Computed Edits to a Nanobody Against a Campylobacter DUF4878 Domain-Containing Protein

The target was a DUF4878 domain-containing protein from an unclassified Campylobacter; the sequence modelled may be one domain of it.

Target sequence: MKKLLSFATLAIMFVACGSDTPDVVVKKCYNAFFEGDAKQFAKCFYFQSEDERREYTKRLTEDLSYIKTKIVEKGGIKSIETNILDISESKAKVSSVITHNNGRTENHKMNLTKINNTWYMDEKF

The binder was a nanobody of 114 residues, numbered sequentially along the chain.

Starting binder sequence: QVQLVESGGGLVQAGGSLRLSCAASGSIFNGFLMGWYRQAPGKQRELVAAIALPEGTSYADSVKGRFTLSRDNAKNTVYLQMNSLKPEDTAVYYCNVMLKHRYWGQGTQVTVSS

Here is the predicted structure of the unmutated complex.
């Protein structure tokens, strides 16, 4: 199983370098947060075990449902624009402009760390 | 380890104002949810005001129109402007920030005398 998976992983890396860039990751993660999708939002962070990810997702589900209700009451989100500010082999910083349906904009910055060729949002950068 | 530091609490006469601040130390850059909870003696901790990324500011019914939450992303700081304070607002006020994990401050005492 490991050898077969490693061979397939190597072949994929050689033919296709298809992991999302940091700005695409941030956009997907913000959308998951605003839509109250705890399962997809939990994938935005690195966890050392799947048990930890499952426990986090359980705790997050109620919080995101509440937060989504409050966002919808205030009119919701029109668009999210993201740009890479800085990027290195394992670290990135992304800026975001979030446009609300009421026309207001908000700026946000997010740090990311690359682990096993996948970019994750990193609160401890 | 990330720490949240509350300040601005104290003793104030009813009808007065206070401004609470919560500054993040360490590397938390921006939380997805930032806000204030309070706990009065013998009561459960309750949400006072929260600002979600993005504009989603919400308030407990008991403080609407009197309290204003704001955020300064450049300073990693949230503010709670509390006006028209009432004795019922007496409590320990806790800052809360969430990105992946939820972080709590140590609390700051607000006491409103009649």
């Amino acid at each position: 199983m490991k050898k077969l998976l490693s061979f397939a992983t190597l072949a994929i890396m050689f033919v296709a370098c298809g992991s999302d860039t940091p700005d695409v990751v941030v956009k997907k993660c913000y959308n998951a947060f605003f839509e109250g999708d705890a399962k997809q939002f939990a994938k935005c962070f690195y966890f050392q075990s799947e048990d930890e990810r499952r426990e986090y997702t359980k705790r997050l589900t109620e919080d995101l449902s509440y937060i989504k209700t409050k966002i919808v009451e205030k009119g919701g989100i029109k668009s999210i624009e993201t740009n890479i500010l800085d990027i290195s082999e394992s670290k990135a910083k992304v800026s975001s402009v979030i446009t609300h349906n009421n026309g207001r904009t908000e700026n946000h910055k997010m740090n990311l760390t690359k682990i096993n060729n996948t970019w994750y949002m990193d609160e401890k950068f | 380890q990330v720490q949240l530091v509350e300040s601005g609490g104290g003793l104030v006469q009813a009808g007065g104002s206070l401004r609470l601040s919560c500054a993040a130390s360490g590397s938390i850059f921006n939380g997805f949810l930032m806000g204030w909870y309070r706990q009065a003696p013998g009561k459960q901790r309750e949400l006072v005001a929260a600002i979600a990324l993005p504009e989603g500011t919400s308030y407990a019914d008991s403080v609407k129109g009197r309290f204003t939450l704001s955020r300064d992303n450049a300073k990693n700081t949230v503010y709670l402007q509390m006006n028209s304070l009432k004795p019922e607002d007496t409590a320990v006020y806790y800052c809360n920030v969430m990105l992946k994990h939820r972080y709590w401050g140590q609390g700051t005492q607000v006491t409103v005398s009649s």

The site combined a greasy patch with charged edges. Target residues Y30, F33, F34, F41, L60, L64, I67 and I71 lay in helices, as did the charged D63, K70 and K74. Strands supplied I98, H100, R104, E106, H108, K109, M110 and M121, and loops supplied F45, F47, D122, E123, K124 and F125. The starting binder met this site mainly through its three CDR loops. F32 of CDR1 sat among target Y30, F33, F41, M110 and M121, E55 of CDR2 paired with target R104, and R102 of CDR3 paired with target D63. Structures and outcomes alike were computed; the verdicts express predicted interface quality, and no experiment stands behind them. Each variant was compared with the best design so far, called the baseline.

The first variant carried Y103->I, in CDR3. Y103 hydrogen-bonded to target E123 and packed against it. I'd call Y103->I a predicted loser for binding the target, and the baseline stood. I103 made no lasting contact, and binder N30 and F32 lost some of theirs. Isoleucine cannot hydrogen-bond through its side chain, which probably accounts for part of the loss.

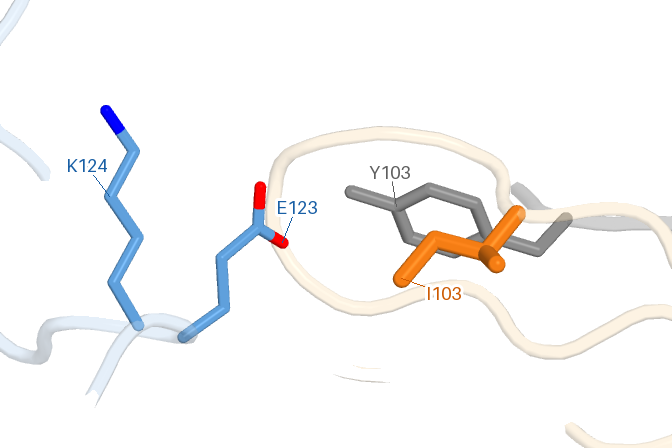
Close-up of Y103->I, with the old side chain in gray, the new one in orange and target residues E123 and K124 in blue. The close-ups each come from a single predicted structure, whose polar contacts are dashed; only those that persist from model to model count as bonds in the text.

The next variant combined two CDR1 edits, S27->G and L33->E. S27 packed on target K124 and F125, and L33 on target I67. With S27->G and L33->E, the binder was predicted to bind the target far less tightly, so neither edit was kept. The model gave no trustworthy placement for the variant, so its new contacts cannot be read. A charged glutamate replacing a greasy leucine is a likely contributor, but the pair was not separated.

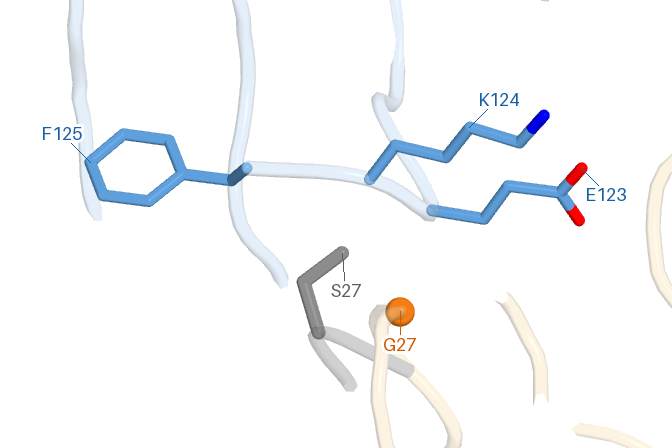
Close-up of S27->G, with the variant laid onto the earlier design's pose, near target residues E123, K124 and F125.

E55->G was then tried alone in CDR2. E55 formed a salt bridge with target R104, hydrogen-bonded to H100 and, through its backbone, to E106. The E55->G variant may well bind the target about as tightly as the running best, by prediction, and the baseline was unchanged. G55 made only glancing contacts, and neighboring P54 lost its packing on I77 and H100. The salt bridge therefore seems to have added little net benefit.

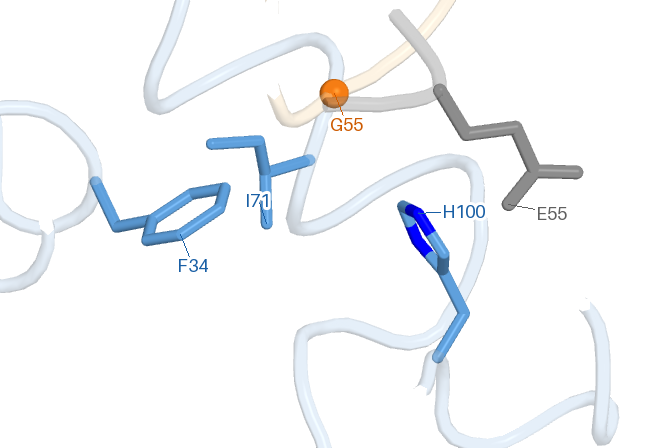
Close-up of E55->G, with the old binder laid onto the new pose, showing target residues F34, I71 and H100.

Another CDR2 variant paired P54->G with G56->I. P54 packed on target F34, I77 and H100, while G56 made only slight contact with K74. With both edits in place, the binder was predicted to outbind the running best, and it became the new baseline. I56 packed on K70, I71 and K74, G54 made a backbone hydrogen bond to E106, and binder L53 gained packing on target F33 and F34. The added greasy surface of isoleucine probably helped, though the share of each edit is unknown.

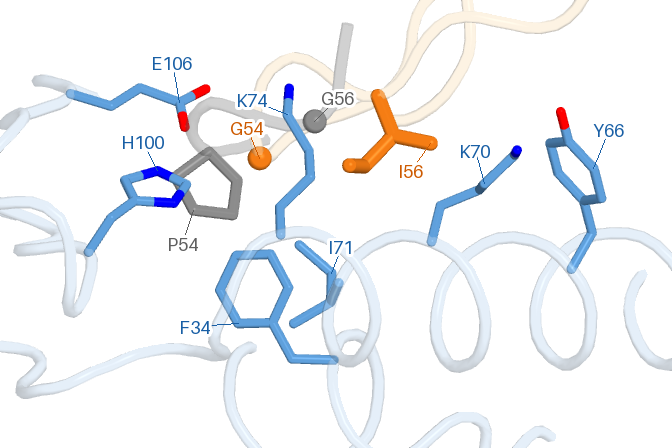
Close-up of P54->G and G56->I, with target residues F34, Y66, K70, I71, K74, H100 and E106.

S58->I, also in CDR2, was tested alone. S58 packed on target Y66. In the S58->I variant, the predicted interaction with the target was preserved at about the same strength, and serine stayed in the baseline. I58 packed on the same tyrosine. Backbone hydrogen bonds from E55 to E106 and from K100 to Y56 appeared, while L33 lost its packing on D63; these changes may have roughly offset one another.

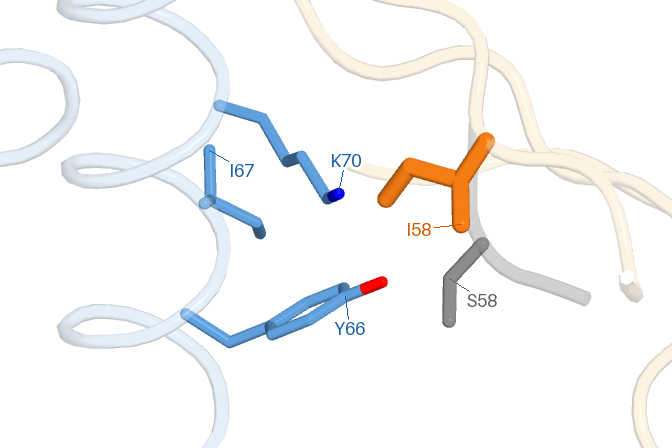
Close-up of S58->I, with target residues Y66, I67 and K70.

A wider variant joined G31->A in CDR1, T57->I in CDR2 and L99->K in CDR3. G31 and T57 had only marginal contacts, with target H108 and Y66 respectively. L99 packed on E123 and made a backbone hydrogen bond to Y56. The interface with the target after these edits was predicted to be more stable, and all three were carried forward. K99 packed on M110, D122 and F125, and its side chain hydrogen-bonded to the backbone of D122 and K124. A31 packed on F125, whereas I57 found no steady partner. The positive charge of K99 plausibly suited the acidic D122 and E123, but the edits were not tested apart.

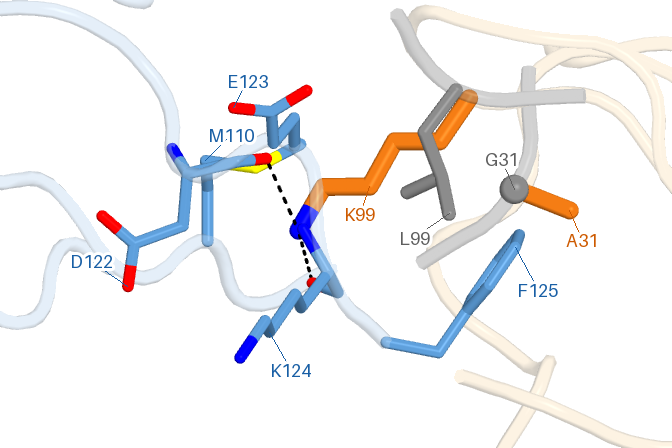
Close-up of L99->K and G31->A, with target residues M110, D122, E123, K124 and F125.

L33->F came next, by itself. L33, in CDR1, packed on target I67. I'd call L33->F a predicted winner for binding the target, and it joined the baseline. The new phenylalanine packed on target F33, D63, L64 and I67, although a backbone hydrogen bond from E55 to K74 was lost. The larger aromatic side chain probably covered more of the greasy helical surface.

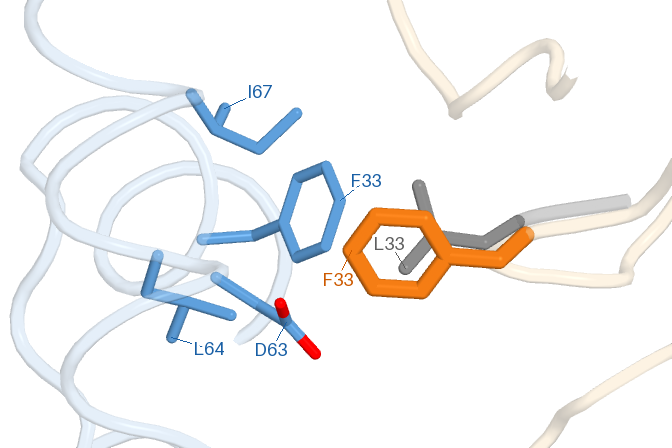
Close-up of L33->F, with target residues F33, D63, L64 and I67.

The following variant held S58->N, K100->P and Y103->S. S58 hydrogen-bonded to target Y66 and packed on it. K100 reached F45, F47, Y56 and E123, with a salt bridge to E123, and Y103 packed on F125. With these edits, the binder was predicted to bind the target less tightly, and the baseline stood. N58 kept the Y66 contacts, but P100 lost the salt bridge and the packing on F47 and Y56, S103 touched nothing steadily, and the whole pose shifted. Losing the charge at position 100 may have contributed.

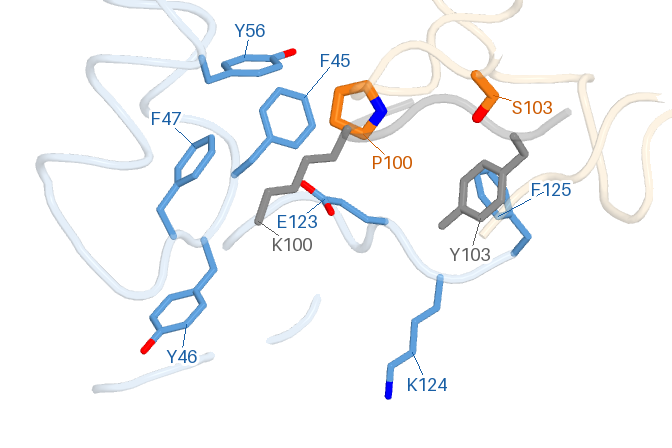
Close-up of K100->P and Y103->S, with target residues F45, Y46, F47, Y56, E123, K124 and F125.

Three loop edits followed together: N30->D, G54->Y and E55->R. N30's side chain hydrogen-bonded to the backbone of target K109, G54 made backbone hydrogen bonds to K74 and E106, and E55 paired with R104 while lying close to the like-charged E106. The combined variant may well bind the target less tightly than the running best, by prediction, and none of the edits was adopted. D30 lost its hydrogen bond and R55 its salt bridge. Y54 gained packing on E106, N107 and H108, so new contacts alone did not secure a better prediction.

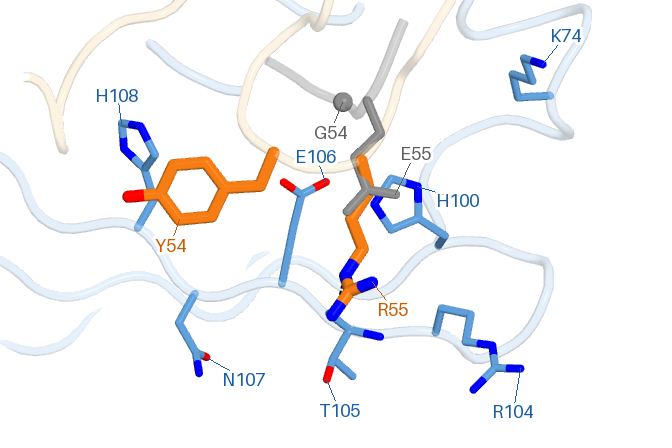
Close-up of E55->R and G54->Y, with target residues K74, H100, R104, T105, E106, N107 and H108.

I28->P, N30->Y and H101->E were then combined. I28 lightly touched target F125, N30 hydrogen-bonded to the backbone of K109, and H101 lightly touched E123. With the three edits in place, the binder was predicted to underperform the running best, which was retained. P28 lost its contact, Y30 packed on H108 and K109 without the hydrogen bond, and A31 came away from F125. E101 gained a salt bridge with target R59. The lost polar contact at position 30 is one possible reason.

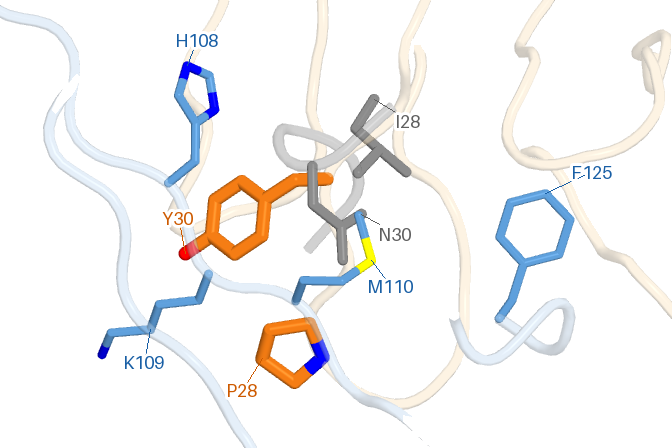
Close-up of N30->Y and I28->P, with target residues H108, K109, M110 and F125.

The next set lay wholly in CDR2: A52->L, E55->G and S58->I. A52 made slight contact with target F33 and I67, E55 paired with R104 beside the like-charged E106, and S58 hydrogen-bonded to Y66 and packed on it. In this variant, the interaction with the target was predicted to be strengthened, and all three edits entered the baseline. L52 packed on F33, I67 and I71, I58 on I67 and K70, and G55 made backbone hydrogen bonds to R104 and E106. Added greasy contact with the helices is a likely reason, though no single edit can be credited.

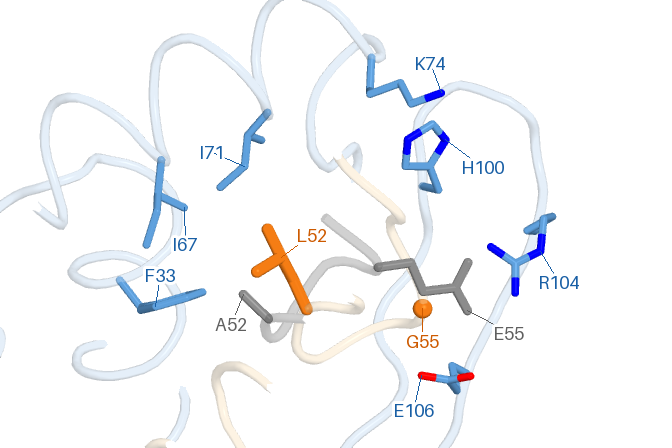
Close-up of E55->G and A52->L, with target residues F33, I67, I71, K74, H100, R104 and E106.

Two charged CDR3 residues were changed by K100->R and R102->E. K100 held a salt bridge with target E123 and packed among F45, F47 and Y56; R102 held a salt bridge with D63. The interface with the target after these edits was predicted to be less stable, and the baseline stayed. R100 kept much of the packing but not the salt bridge, and E102 sat close to D63 with the same charge. That repulsion probably contributed.

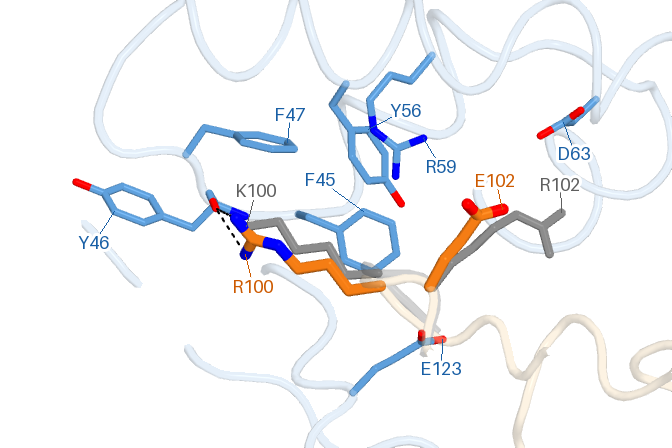
Close-up of K100->R and R102->E, with target residues F45, Y46, F47, Y56, R59, D63 and E123.

G54->E, I58->F and M98->F were grouped next. G54 made backbone hydrogen bonds to target E106 and H108, I58 packed on I67 and K70, and M98 packed on F33 and F41. I'd call this combination a predicted loser for binding the target, and it was set aside. E54 lost both hydrogen bonds, F58 kept only K70, and F98 exchanged F41 for L60. Placing a negative charge near E106 may have hurt, but the edits were not separated.

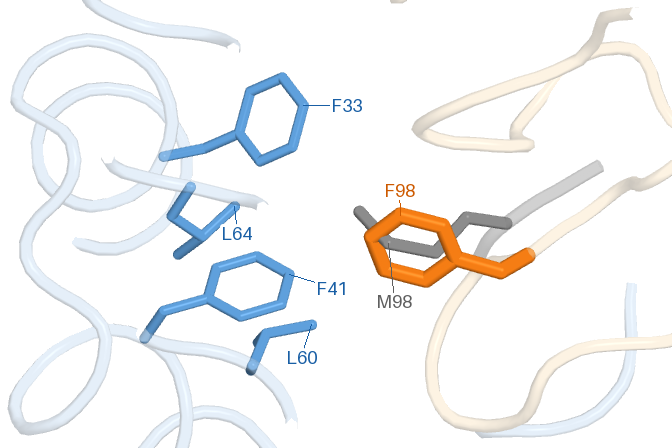
Close-up of M98->F, with target residues F33, F41, L60 and L64.

F29->L, I56->W and K99->R spanned all three loops. F29 packed on target E106 and H108 and made a backbone hydrogen bond to H108. I56 packed on K74, I77 and H100, and K99 on M110, E123, K124 and F125, with side-chain hydrogen bonds to the backbone of D122 and K124. With these edits, the binder was predicted to bind the target less tightly, and the baseline stood. L29 kept only its backbone bond. W56 touched more residues than before, and R99 kept nearly everything. Loss of the aromatic ring at position 29 is a possible cause.

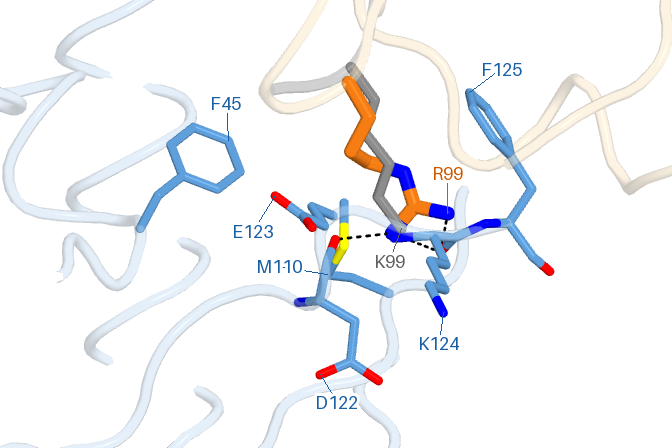
Close-up of K99->R, with target residues F45, M110, D122, E123, K124 and F125.

Another variant brought together F32->Y, L53->I and K99->G. F32 packed on target Y30, F33, F41, M110 and M121, L53 on Y30, F34, I98 and H108, and K99 had the contacts just described. The variant may well bind the target far less tightly than the running best, by prediction, and it was not kept. The pose shifted: Y32 moved to a hydrogen bond with D63, I53 packed on a partly different set of residues, and G99 made only faint contacts. Glycine's lack of a side chain at position 99 likely mattered.

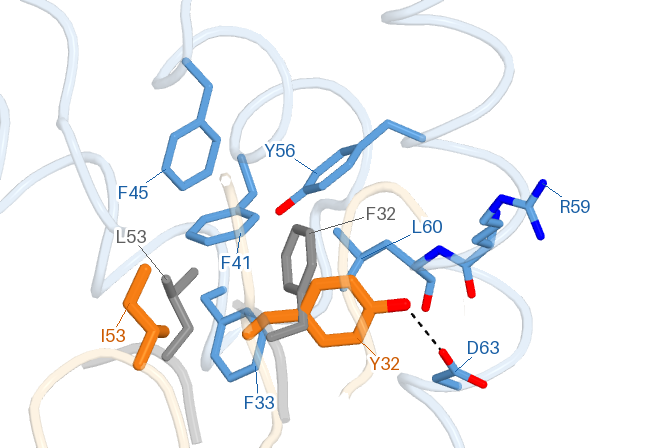
Close-up of F32->Y and L53->I, with the old binder laid onto the new pose, showing target residues F33, F41, F45, Y56, R59, L60 and D63.

F32->Y was also tried with I28->V and R102->K. F32 had the same greasy surroundings, I28 grazed target F125, and R102 held its salt bridge with D63. With these edits in place, the binder was predicted to underperform the running best, and none was carried forward. K102 preserved the salt bridge and V28 lost its slight contact. Y32 gained F45 but gave up Y30 and M110, perhaps because its added hydroxyl suited that greasy pocket poorly.

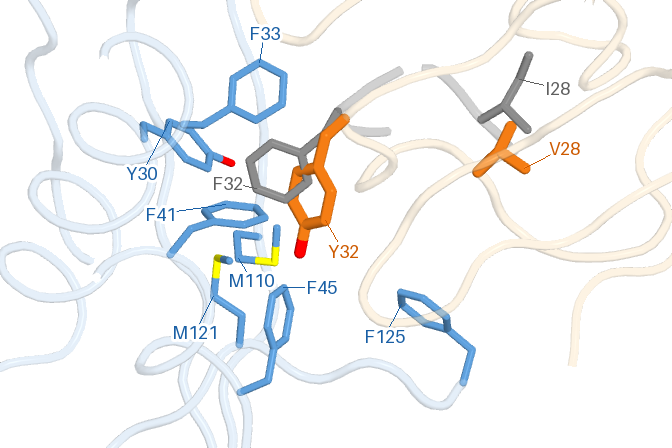
Close-up of F32->Y and I28->V, with target residues Y30, F33, F41, F45, M110, M121 and F125.

I57->P and I58->V were paired in CDR2. I57 only grazed target K74, while I58 packed on I67 and K70. In this variant, the interaction with the target was predicted to be greatly weakened, and the baseline stayed. P57 had no steady contact, and V58 packed on I71 instead of its former partners. Proline's rigidity may have disturbed the loop, and valine is smaller than isoleucine; which mattered more is unresolved.

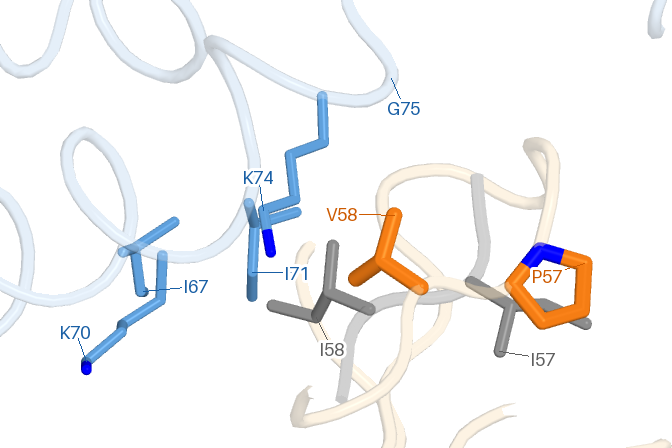
Close-up of I58->V and I57->P, with target residues I67, K70, I71, K74 and G75.

S27->D was examined alone in CDR1, where S27 lightly touched target F125. The interface with the target after S27->D was predicted to be about as stable as before, and serine was retained. D27 made the same light contact. G54 gained backbone hydrogen bonds to H100 and R104, with no clear effect on the prediction. The new charge probably met too little of the target to matter.

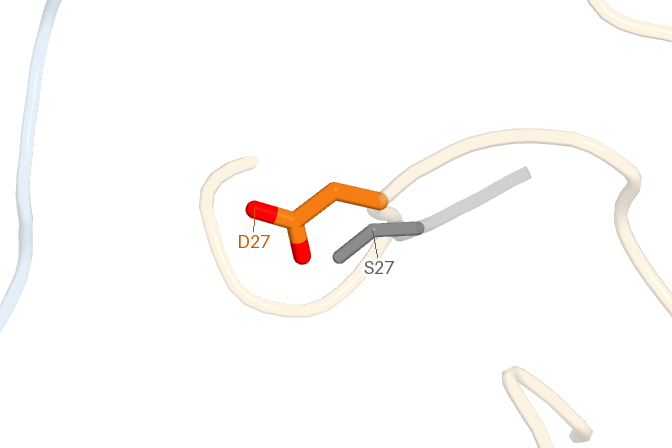
Close-up of S27->D, where no target residue is close enough to be drawn.

L52->R, L53->F and Y103->E were also combined. L52 packed on target F33, I67 and I71, L53 on Y30, F34, I98 and H108, and Y103 on F125. I'd call the combination a predicted loser for binding the target, and the baseline was unchanged. R52 lost I67 and I71, and E103 lost F125, while F53 kept its partners and added F33. Charged side chains replacing greasy contacts at 52 and 103 are the likelier problem.

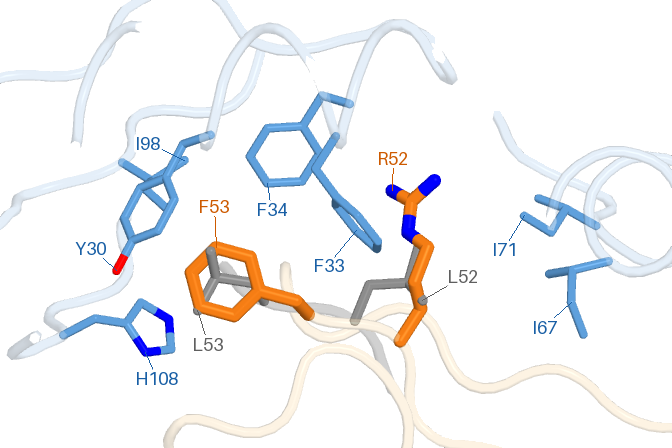
Close-up of L53->F and L52->R, with target residues Y30, F33, F34, I67, I71, I98 and H108.

The overall best was the variant that introduced A52->L, E55->G and S58->I on top of the earlier accepted edits. It was predicted to bind far better than the starting design, and its interface was modelled with confidence.

Final binder sequence: QVQLVESGGGLVQAGGSLRLSCAASGSIFNAFFMGWYRQAPGKQRELVAAILLGGIIIYADSVKGRFTLSRDNAKNTVYLQMNSLKPEDTAVYYCNVMKKHRYWGQGTQVTVSS

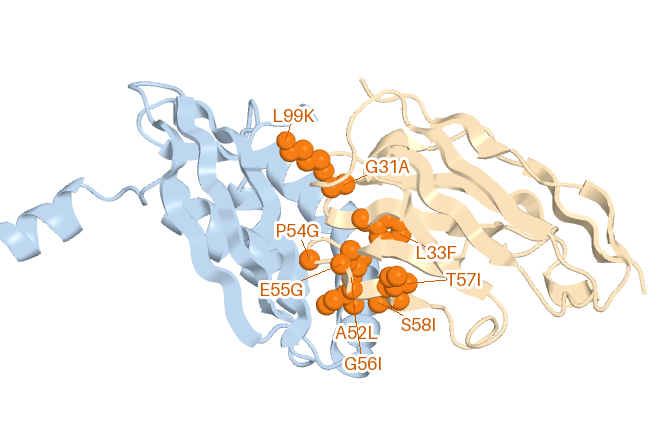
The whole final complex, with the target in pale blue, the binder in pale orange and the side chains that differ from the start as orange spheres.

For this target, the predictions favored a greasy core with charges placed at its edges. In CDR1, position 33 called for a large nonpolar side chain: phenylalanine improved on leucine when tested alone, while glutamate appeared in a much weaker pair. Phenylalanine also looked best kept at 32, since tyrosine featured in two weaker combinations. N30 was worth keeping for its hydrogen bond to the backbone of target K109, which both tested replacements lost, though always alongside other edits. Position 27 tolerated aspartate.

In CDR2, leucine at 52 and isoleucine at 56 and 58 covered the helical surface around target I67, K70, I71 and K74. Isoleucine at 58 was neutral alone in an earlier background, so its value may depend on its neighbors. Glycine at 54 and 55 let the backbone hydrogen-bond to target R104 and E106; bulkier or charged replacements at 54 appeared only in weaker sets. Leucine at 53 was the safer choice, with the same doubt.

In CDR3, the predictions favored lysine at 99 and 100, near target D122 and E123, and arginine at 102, opposite D63. A negative charge at 102 was best avoided; lysine there kept the salt bridge, but its own effect was not isolated. Tyrosine at 103 deserved protection, because isoleucine was worse alone and serine and glutamate came in weaker combinations. More broadly, the predictions advised against acidic side chains facing target D63 or E106, charges in the greasy core, and proline at 57 or 100, although each proline was tested only with other edits.